# A nanobody against an ABM domain-containing protein

The target is an ABM domain-containing protein from Hyphomicrobiales. All structures here are predicted, and each verdict on binding is computed from them rather than measured.

Target sequence: MQSKVIELVSFSLKPSADPGAFLSDNAAVEAFCRGQEGFVSRRLSRDDNGGWVDCVEWESMEAAQAAAKAIGKAEGVGPWLAAIDMDGLAMRHLTVQAAL

Starting nanobody: QVQLVESGGGLVQTGDSLRLSCAASGRTDDANGYGWFRQAPGKERELVAAIFWIDGITYYADFAKGRFTISRDNAKNMLYLRMSSLKPEDTAVYYCAASEHLFYILQRRLVSYWGQGTQVTVSS

In silico complex, binder last:
């Protein structure tokens, strides 16, 4: 039985970025995720202090890694990525140990 | 299976410019991020600049902003770092780096491939 994987990315937006535009640009990332083999779910969230977390569940580490490689050629994701302040961005892959 | 070979290091004076080159070979289409790191004696290896394949999006450490420029030549599989207004504190071994995941290049521990390094020494 393959373990599911959570891809967790935390970040802030650039000071010049508009959060509304960022959410509009997110549609390209949604389309990419829906087309990827092994995609389970995604939640893009923010806190009250301008912190963002993108939480994506994949069926396996192989699926997560394939998606990470494939997003590099995805149409339209550039503007979404350009809004992110790469300073302080953190990424983790977490193997699910228990779920309901 | 990406091989990275740096060149262009050397001894220069404060205020000089220098361009580092990195030749990438092997399965280069597996890389989604490229970057330069540096390591001064007795210090940890630190990110200098990164360039992502997508739209040429770049990142620079604070000390590099306004002085260093990262660029790629996709046809030649070359990565460059142009350094200007060099200071003695820029003295370090500079490493070319690549990662398979887009964001891994931003974190030293997650870098997939390293070059052997090229020494840059900036004298007073």
């Amino acid at each position: 039985m393959q373990s599911k994987v959570i891809e967790l990315v935390s970040f802030s937006l650039k000071p010049s970025a508009d959060p509304g535009a960022f959410l509009s640009d997110n549609a390209a990332v949604e389309a990419f995720c829906r087309g990827q083999e092994g995609f389970v779910s995604r939640r893009l969230s923010r806190d009250d202090n301008g912190g963002w977390v993108d939480c994506v569940e994949w069926e396996s580490m192989e699926a997560a890694q394939a998606a990470a490689k494939a997003i590099g050629k995805a149409e339209g994701v550039g503007p979404w990525l350009a809004a992110i302040d790469m300073d302080g961005l953190a990424m983790r892959h977490l193997t699910v140990q228990a779920a309901l | 299976q990406v091989q990275l070979v740096e060149s262009g290091g050397g001894l220069v004076q404060t205020g000089d410019s220098l361009r580092l080159s990195c030749a990438a070979s092997g399965r280069t289409d597996d890389a989604n991020g490229y970057g330069w790191f540096r390591q001064a004696p007795g210090k940890e290896r630190e990110l200098v600049a990164a360039i992502f394949w997508i739209d040429g999006i770049t990142y620079y450490a604070d000390f590099a902003k306004g002085r260093f420029t990262i660029s790629r030549d996709n046809a030649k599989n070359m990565l460059y770092l142009r350094m200007s207004s060099l200071k003695p504190e820029d003295t370090a071994v500079y490493y070319c780096a690549a990662s398979e995941h887009l964001f891994y290049i931003l974190q030293r521990r997650l870098v997939s491939y390293w070059g052997q390094g090229t020494q840059v020494t900036v004298s007073s």

Residues are numbered sequentially along each chain, not by an antibody scheme. The nanobody's CDR1 meets target Lys69. Its CDR2 lies along the target's helical stretch from Gly72 to Ala82 and reaches the loop holding Met86 and Asp87. CDR3 runs from helical Ala68 across that loop to the strand residues Val9, Met91 and His93.

Mutations are always in the binder. Each variant is made from the running best, initially the starting design, and compared with it.

## Around the binding loops

How does predicted binding shift, if at all, with Asn32Phe? It hardly shifts. In CDR1, Asn32 rests on target Lys69 and hydrogen-bonds to its backbone. Phenylalanine loses that bond but spreads over target Lys69, Gly72 and Lys73. Binder His101 and Leu102 gain contacts with this helical region, while binder Trp53 leaves Lys73. Gains and losses seem to cancel, and the mutation is not kept.

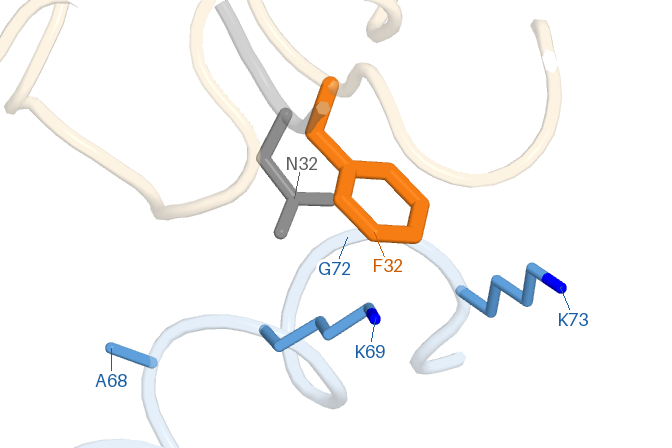
Asn32Phe beside target Ala68, Lys69, Gly72 and Lys73, with the old side chain gray, the new one orange and target residues blue. These views use one predicted model apiece and draw its polar contacts as dashes; a bond that most other predictions lack is treated as absent in the text.

Is the binder predicted to attach better after Tyr104Phe/Gln107Trp? No, it attaches less well. In CDR3, Tyr104 lies against target Met91 and His93, hydrogen-bonding to the histidine, while Gln107 grazes target Leu89, Ala90 and Met91. The variant cannot be placed reliably, so the lost hydroxyl and the bulky tryptophan both remain suspects.

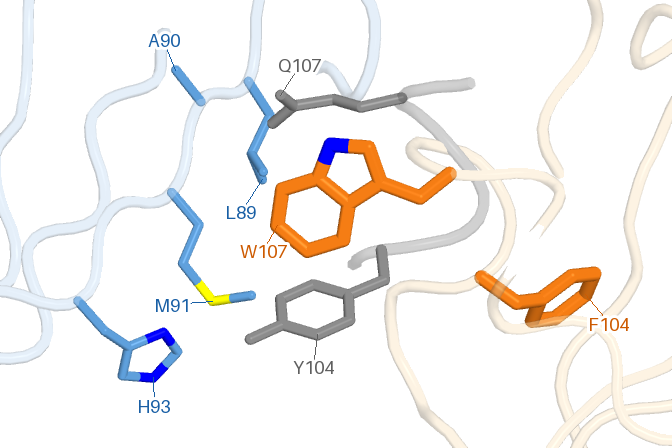
Tyr104Phe/Gln107Trp with target Leu89, Ala90, Met91 and His93.

What would you expect Asp55Gly to do to binding strength? Probably nothing, the prediction says. CDR2's Asp55 only brushes target Gly78, and glycine makes no lasting contact. The carboxylate appears to contribute little here, and the running best is unchanged.

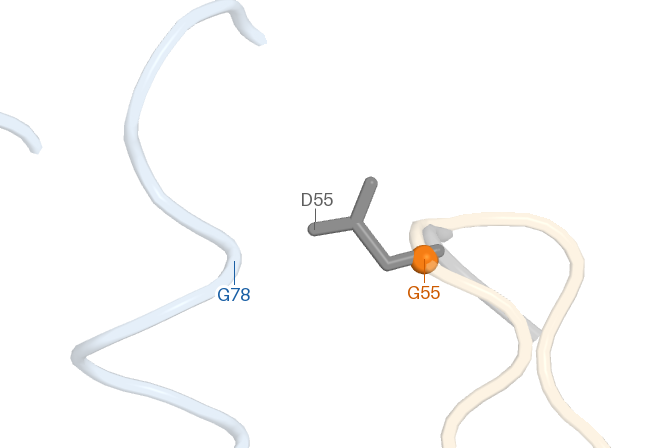
Asp55Gly near target Gly78.

## The hydrophobic patch and its rim

Which way does modelled binding move with Phe103Tyr/Leu106Tyr? It moves downward. CDR3's Phe103 sits among target Val9, Leu81, Met86, Leu89 and Met91, and binder Leu106 also covers Met86 and Leu89. No dependable pose emerges. Extra bulk and hydroxyl groups plausibly fit poorly in this nonpolar patch, though the two mutations cannot be judged separately.

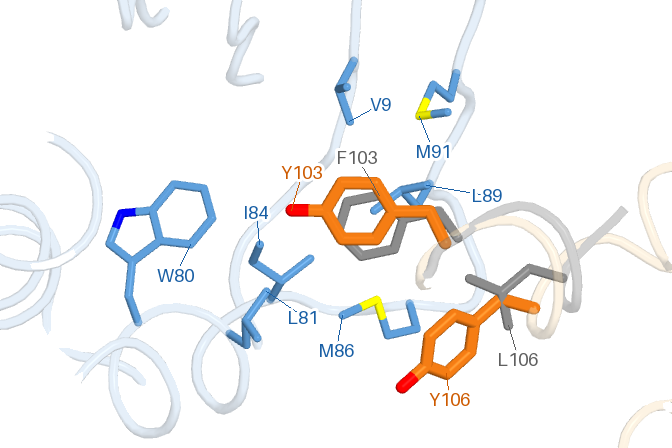
Phe103Tyr/Leu106Tyr among target Val9, Leu81, Met86, Leu89 and Met91.

Does Ile57Val/Phe103Met improve the predicted attachment? No, it worsens it. Valine shortens the CDR2 side chain covering target Leu81 and Ala82, and methionine puts a flexible chain where a flat ring filled the patch. The pose is uncertain, but since both replacements are hydrophobic, the result suggests that size and shape matter too.

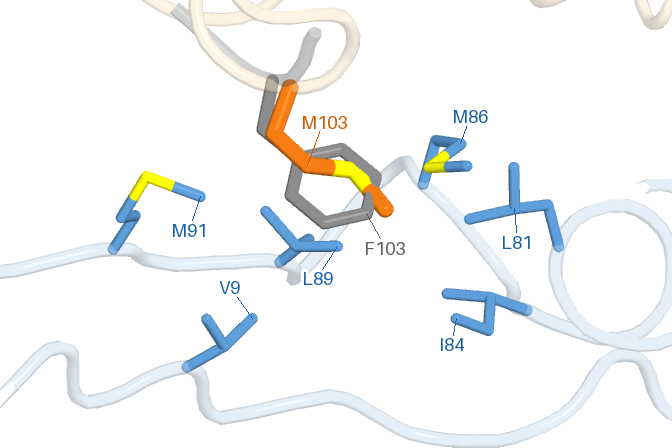
Phe103Met with target Val9, Leu81, Met86, Leu89 and Met91.

What is Leu106Pro expected to do to binding? It probably weakens it. Leucine rests on target Met86 and Leu89, whereas the proline variant has no trustworthy placement. Proline offers less reach, lacks a backbone NH and restricts the chain, so it may both remove packing and distort CDR3.

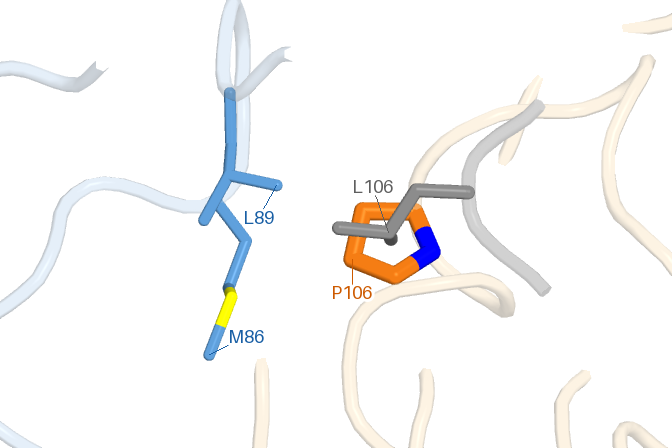
Leu106Pro beside target Met86 and Leu89.

How does computed binding respond to Asn32Lys/Phe52Ile? It falls sharply. Asn32 bonds to the backbone of target Lys69, and CDR2's Phe52 leans on target Met86. Lysine could be repelled by Lys69, and isoleucine could fit the methionine less well than a ring does. With no reliable pose, neither explanation can be singled out.

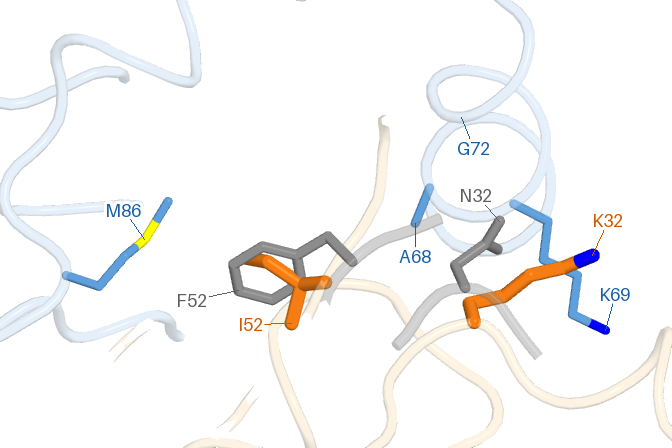
Asn32Lys/Phe52Ile with target Ala68, Lys69, Gly72 and Met86.

Does the modelled binder hold on better after Leu110Met? No, it holds about as before. Neither side chain touches the target consistently at this CDR3 position, so the exchange probably leaves the interface alone. It is not kept.

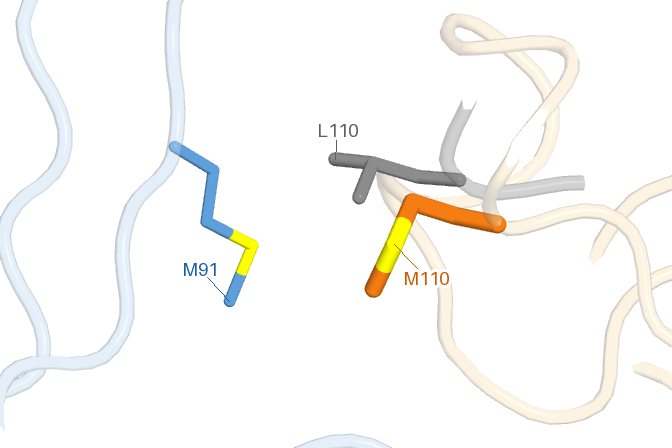
Leu110Met with target Met91.

What should Tyr59Trp do to predicted binding strength? Probably nothing. CDR2's Tyr59 lies against target Met86 and Asp87 and hydrogen-bonds to the aspartate. Tryptophan, another aromatic hydrogen-bond donor, reproduces all of this. Its larger ring brings no evident benefit, so tyrosine stays.

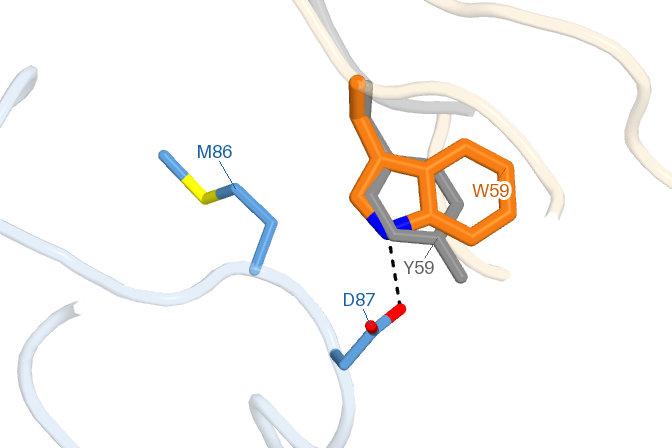
Tyr59Trp beside target Met86 and Asp87.

Where does predicted binding go with Phe103Tyr/Tyr104Val? It goes steeply down. Position 103 brings a hydroxyl to the nonpolar patch, while position 104 loses the ring that meets target Met91 and His93. The model finds no convincing pose, and either mutation could be responsible.

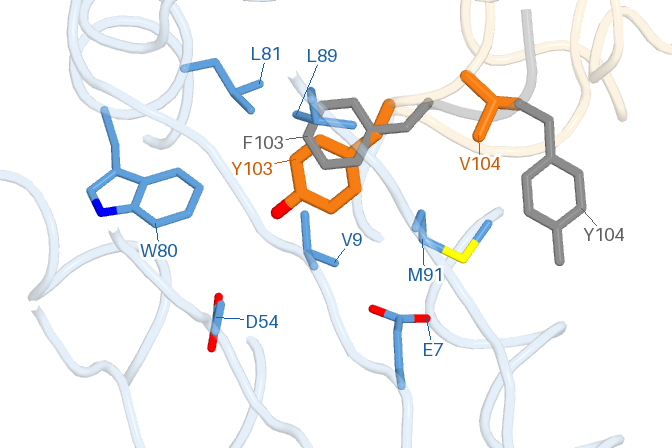
Phe103Tyr/Tyr104Val with target Val9, Leu81, Leu89 and Met91.

Is attachment expected to improve with Asn32Ser/Phe103Gln? No, it becomes far worse. Serine may be too short to reach the backbone of target Lys69, and glutamine offers a polar amide to the greasy surface around target Val9, Leu89 and Met91. The pose is unresolved, but Asn32Phe gives up the Lys69 bond without a net cost, making position 103 the likelier cause.

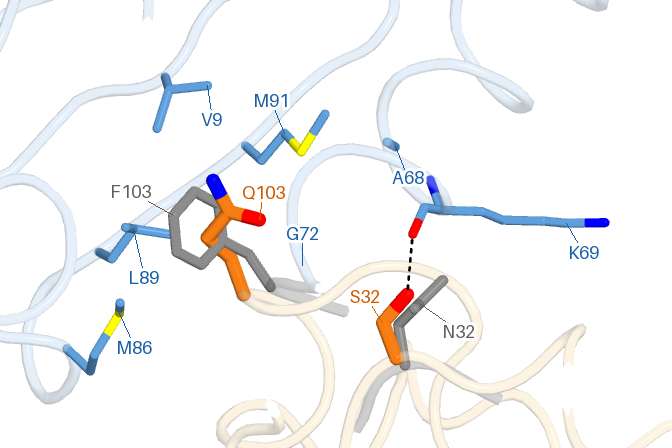
Asn32Ser/Phe103Gln with target Val9, Lys69, Met86, Leu89 and Met91.

## The flanks of CDR3

What would you predict for binding after His101Arg/Ser112Asp? It probably strengthens greatly. His101 rests only on target Ala68, whereas the longer arginine lies along target Gln65, Ala68 and Lys69 and hydrogen-bonds to the Gln65 backbone. Binder Leu102 gains a backbone-to-backbone bond with Ala68, while binder Tyr104 loses its bond to target His93.

Position 112 has no steady contact before or after, so arginine is the more plausible contributor, though it is not tested alone. Both mutations enter the running best.

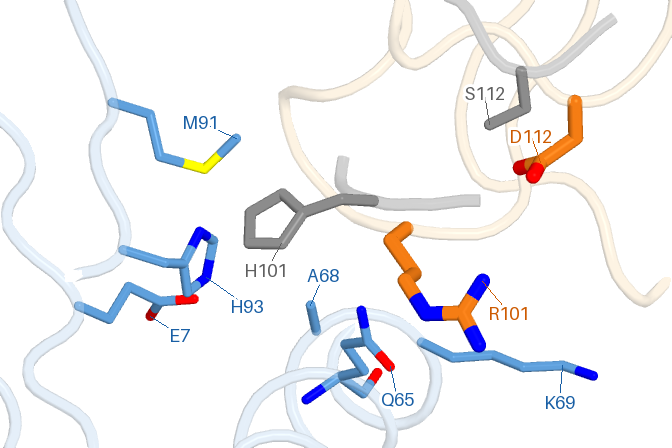
His101Arg/Ser112Asp with target Gln65, Ala68, Lys69, Met91 and His93.

How does modelled binding change with Ala31Ile/Gln107Arg? It shifts upward. Gln107 merely skims target Met91, but arginine hydrogen-bonds to the backbone of target Leu89. In CDR1, isoleucine just reaches target Lys73, where alanine made no steady contact, and binder Ile54 adds packing on target Gly72. A long donor finding the backbone may again help, but the credit cannot be divided. Both mutations are carried forward.

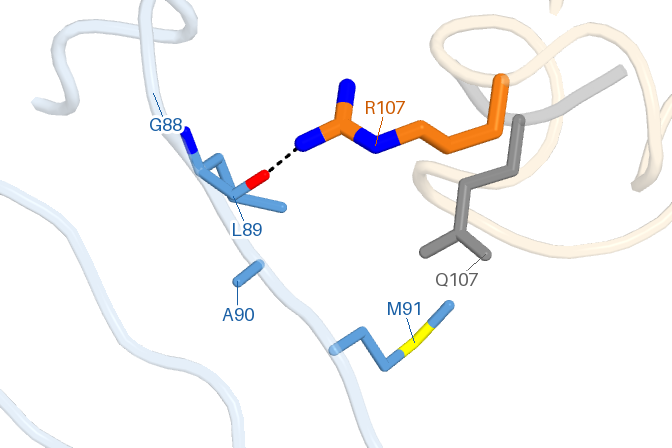
Gln107Arg beside target Gly88, Leu89, Ala90 and Met91.

## CDR2 and its neighbors

Is the binder computed to attach better with Phe52Tyr? No, it attaches far less well. Phenylalanine sits against target Met86, but tyrosine scarcely reaches it. A new salt bridge between the binder's framework Lys65 and target Asp87 does not compensate. The only chemical difference is a hydroxyl, which suggests that this site has little room for an added polar group.

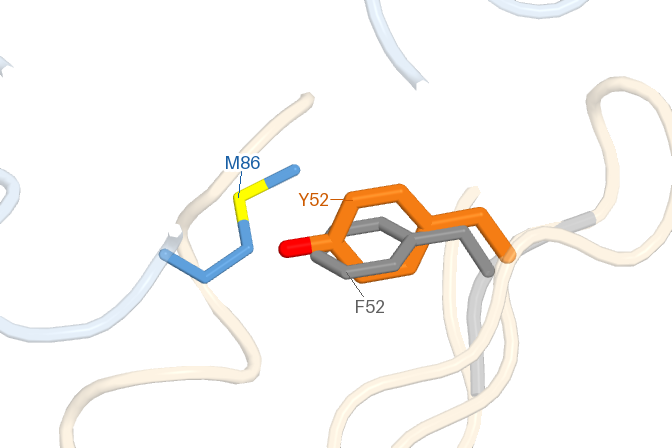
Phe52Tyr beside target Met86.

What is the likely effect of Tyr59Trp/Phe103Val on binding? The prediction is a severe weakening, with no credible pose. Tyr59Trp alone preserves the contacts with target Met86 and Asp87 in the starting design and makes little difference there, so suspicion falls on Phe103Val. Valine is probably too small to span target Val9, Leu81, Met86 and Leu89 as the ring does.

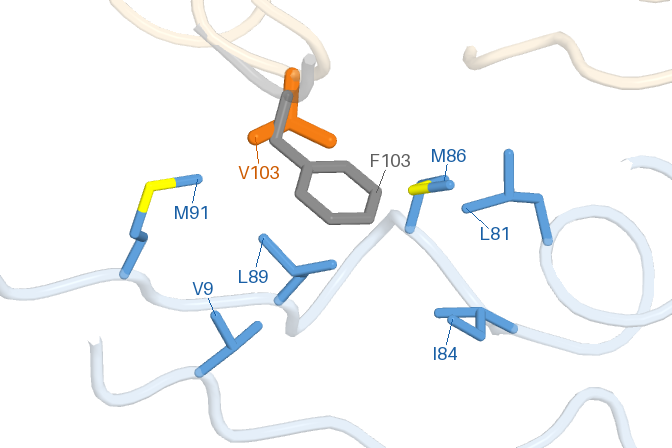
Phe103Val among target Val9, Leu81, Met86, Leu89 and Met91.

How does predicted binding shift with Ile54Gly/Leu106Asn? It drops a long way. CDR2's Ile54 nestles against target Gly72, Val77, Gly78 and Leu81, while glycine retains only a faint touch on Gly72. Asn106 still lies on target Met86, as leucine did, and adds a hydrogen bond to its backbone. Binder Arg101 loses its packing on target Lys69. The emptied space at position 54 looks the likelier cause, although the mutations come together.

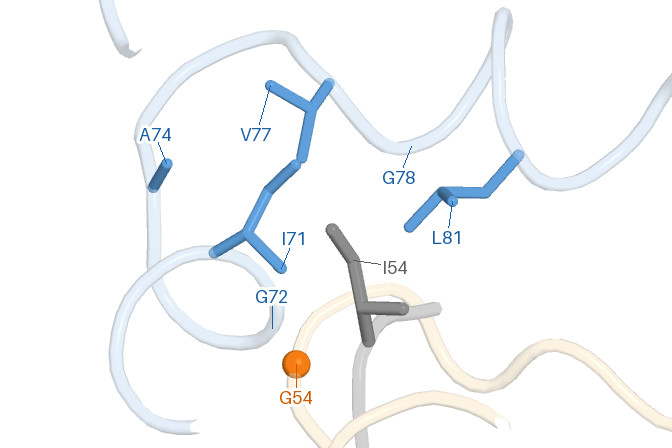
Ile54Gly with target Gly72, Val77, Gly78 and Leu81.

Does Ile54Met/Tyr59Lys make for better modelled attachment? No, attachment is poorer. Methionine keeps only target Gly78 among isoleucine's partners, and binder Trp53 picks up Val77 and Leu81. Lysine still touches target Met86, but replaces tyrosine's packing and bonding on Asp87 with bonds to the backbone of both residues.

Binder Lys65 gains a salt bridge to Asp87, while binder Asp29 loses a backbone hydrogen bond to target Lys73 and binder Leu106 leaves Met86. The new polar contacts apparently do not repay these losses.

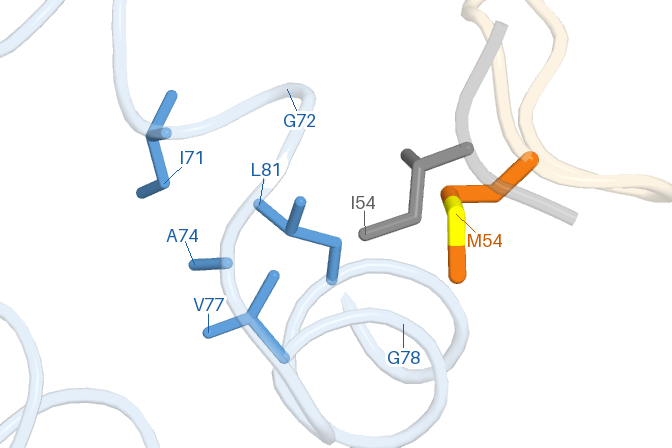
Ile54Met with target Gly72, Val77, Gly78 and Leu81.

What would you expect Trp53Val to do to binding? It probably strengthens it, according to the model. Tryptophan lies against target Lys73, while valine makes no steady contact and binder Asp55 now settles on target Gly78. The contacts do not fully explain the gain, though removing a bulky ring may let CDR2 sit more comfortably. The mutation is kept.

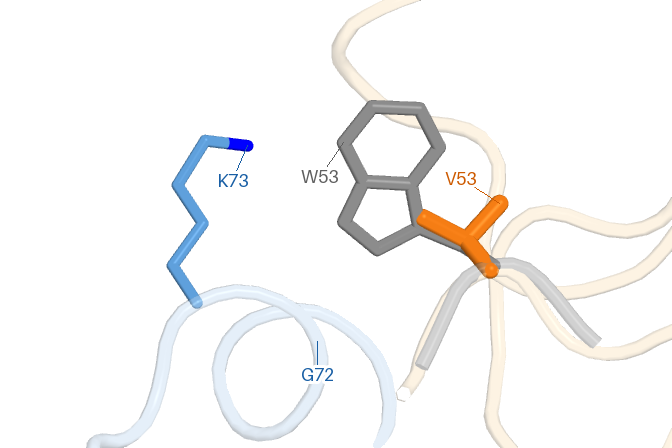
Trp53Val near target Gly72 and Lys73.

## The resulting interface

The best design overall carries Ala31Ile/Trp53Val/His101Arg/Gln107Arg/Ser112Asp. It has a confidently modelled interface and is predicted to bind far better than the starting nanobody.

Final nanobody: QVQLVESGGGLVQTGDSLRLSCAASGRTDDINGYGWFRQAPGKERELVAAIFVIDGITYYADFAKGRFTISRDNAKNMLYLRMSSLKPEDTAVYYCAASERLFYILRRRLVDYWGQGTQVTVSS

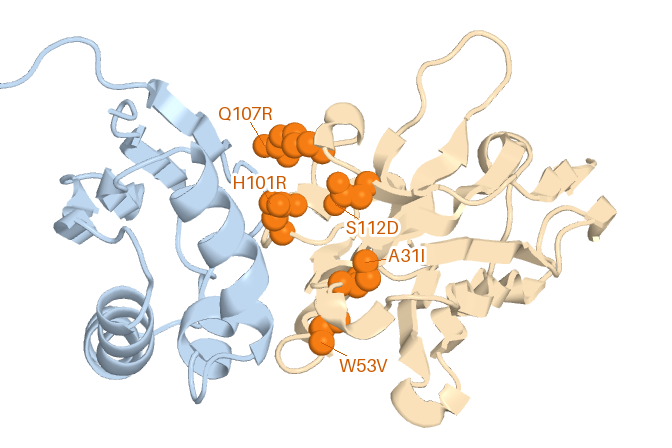
The whole final complex, with the target pale blue, the binder pale orange and side chains that differ from the start as orange spheres.

## What this target wants from a binder

The predictions favor a closely fitted hydrophobic center. Binder Phe103 fills the patch formed by target Val9, Leu81, Met86, Leu89 and Met91. Every variant replacing it fares worse, though each also carries another mutation. Binder Phe52 and Leu106 cover target Met86, Ile54 and Ile57 supply branched nonpolar side chains to the helix around target Leu81, and Leu102 packs on target Ile71 and Leu81.

Around that center, the predictions favor long hydrogen-bond donors that reach the target's backbone, with Arg101 at Gln65 and Arg107 at Leu89, each introduced alongside a second mutation. Binder Asp30 and Glu100 pair with target Lys69, and Asn32 bonds to the nearby backbone. An aromatic donor, tyrosine or tryptophan, suits position 59 beside target Asp87. Tyr104 covers target Met91, but its bond to His93 appears dispensable, and valine is preferred to tryptophan at position 53.

The predictions argue against a hydroxyl at position 52, proline at 106, smaller, more flexible or more polar side chains at 54 and 103, and giving up close hydrophobic packing in exchange for an extra hydrogen bond or salt bridge.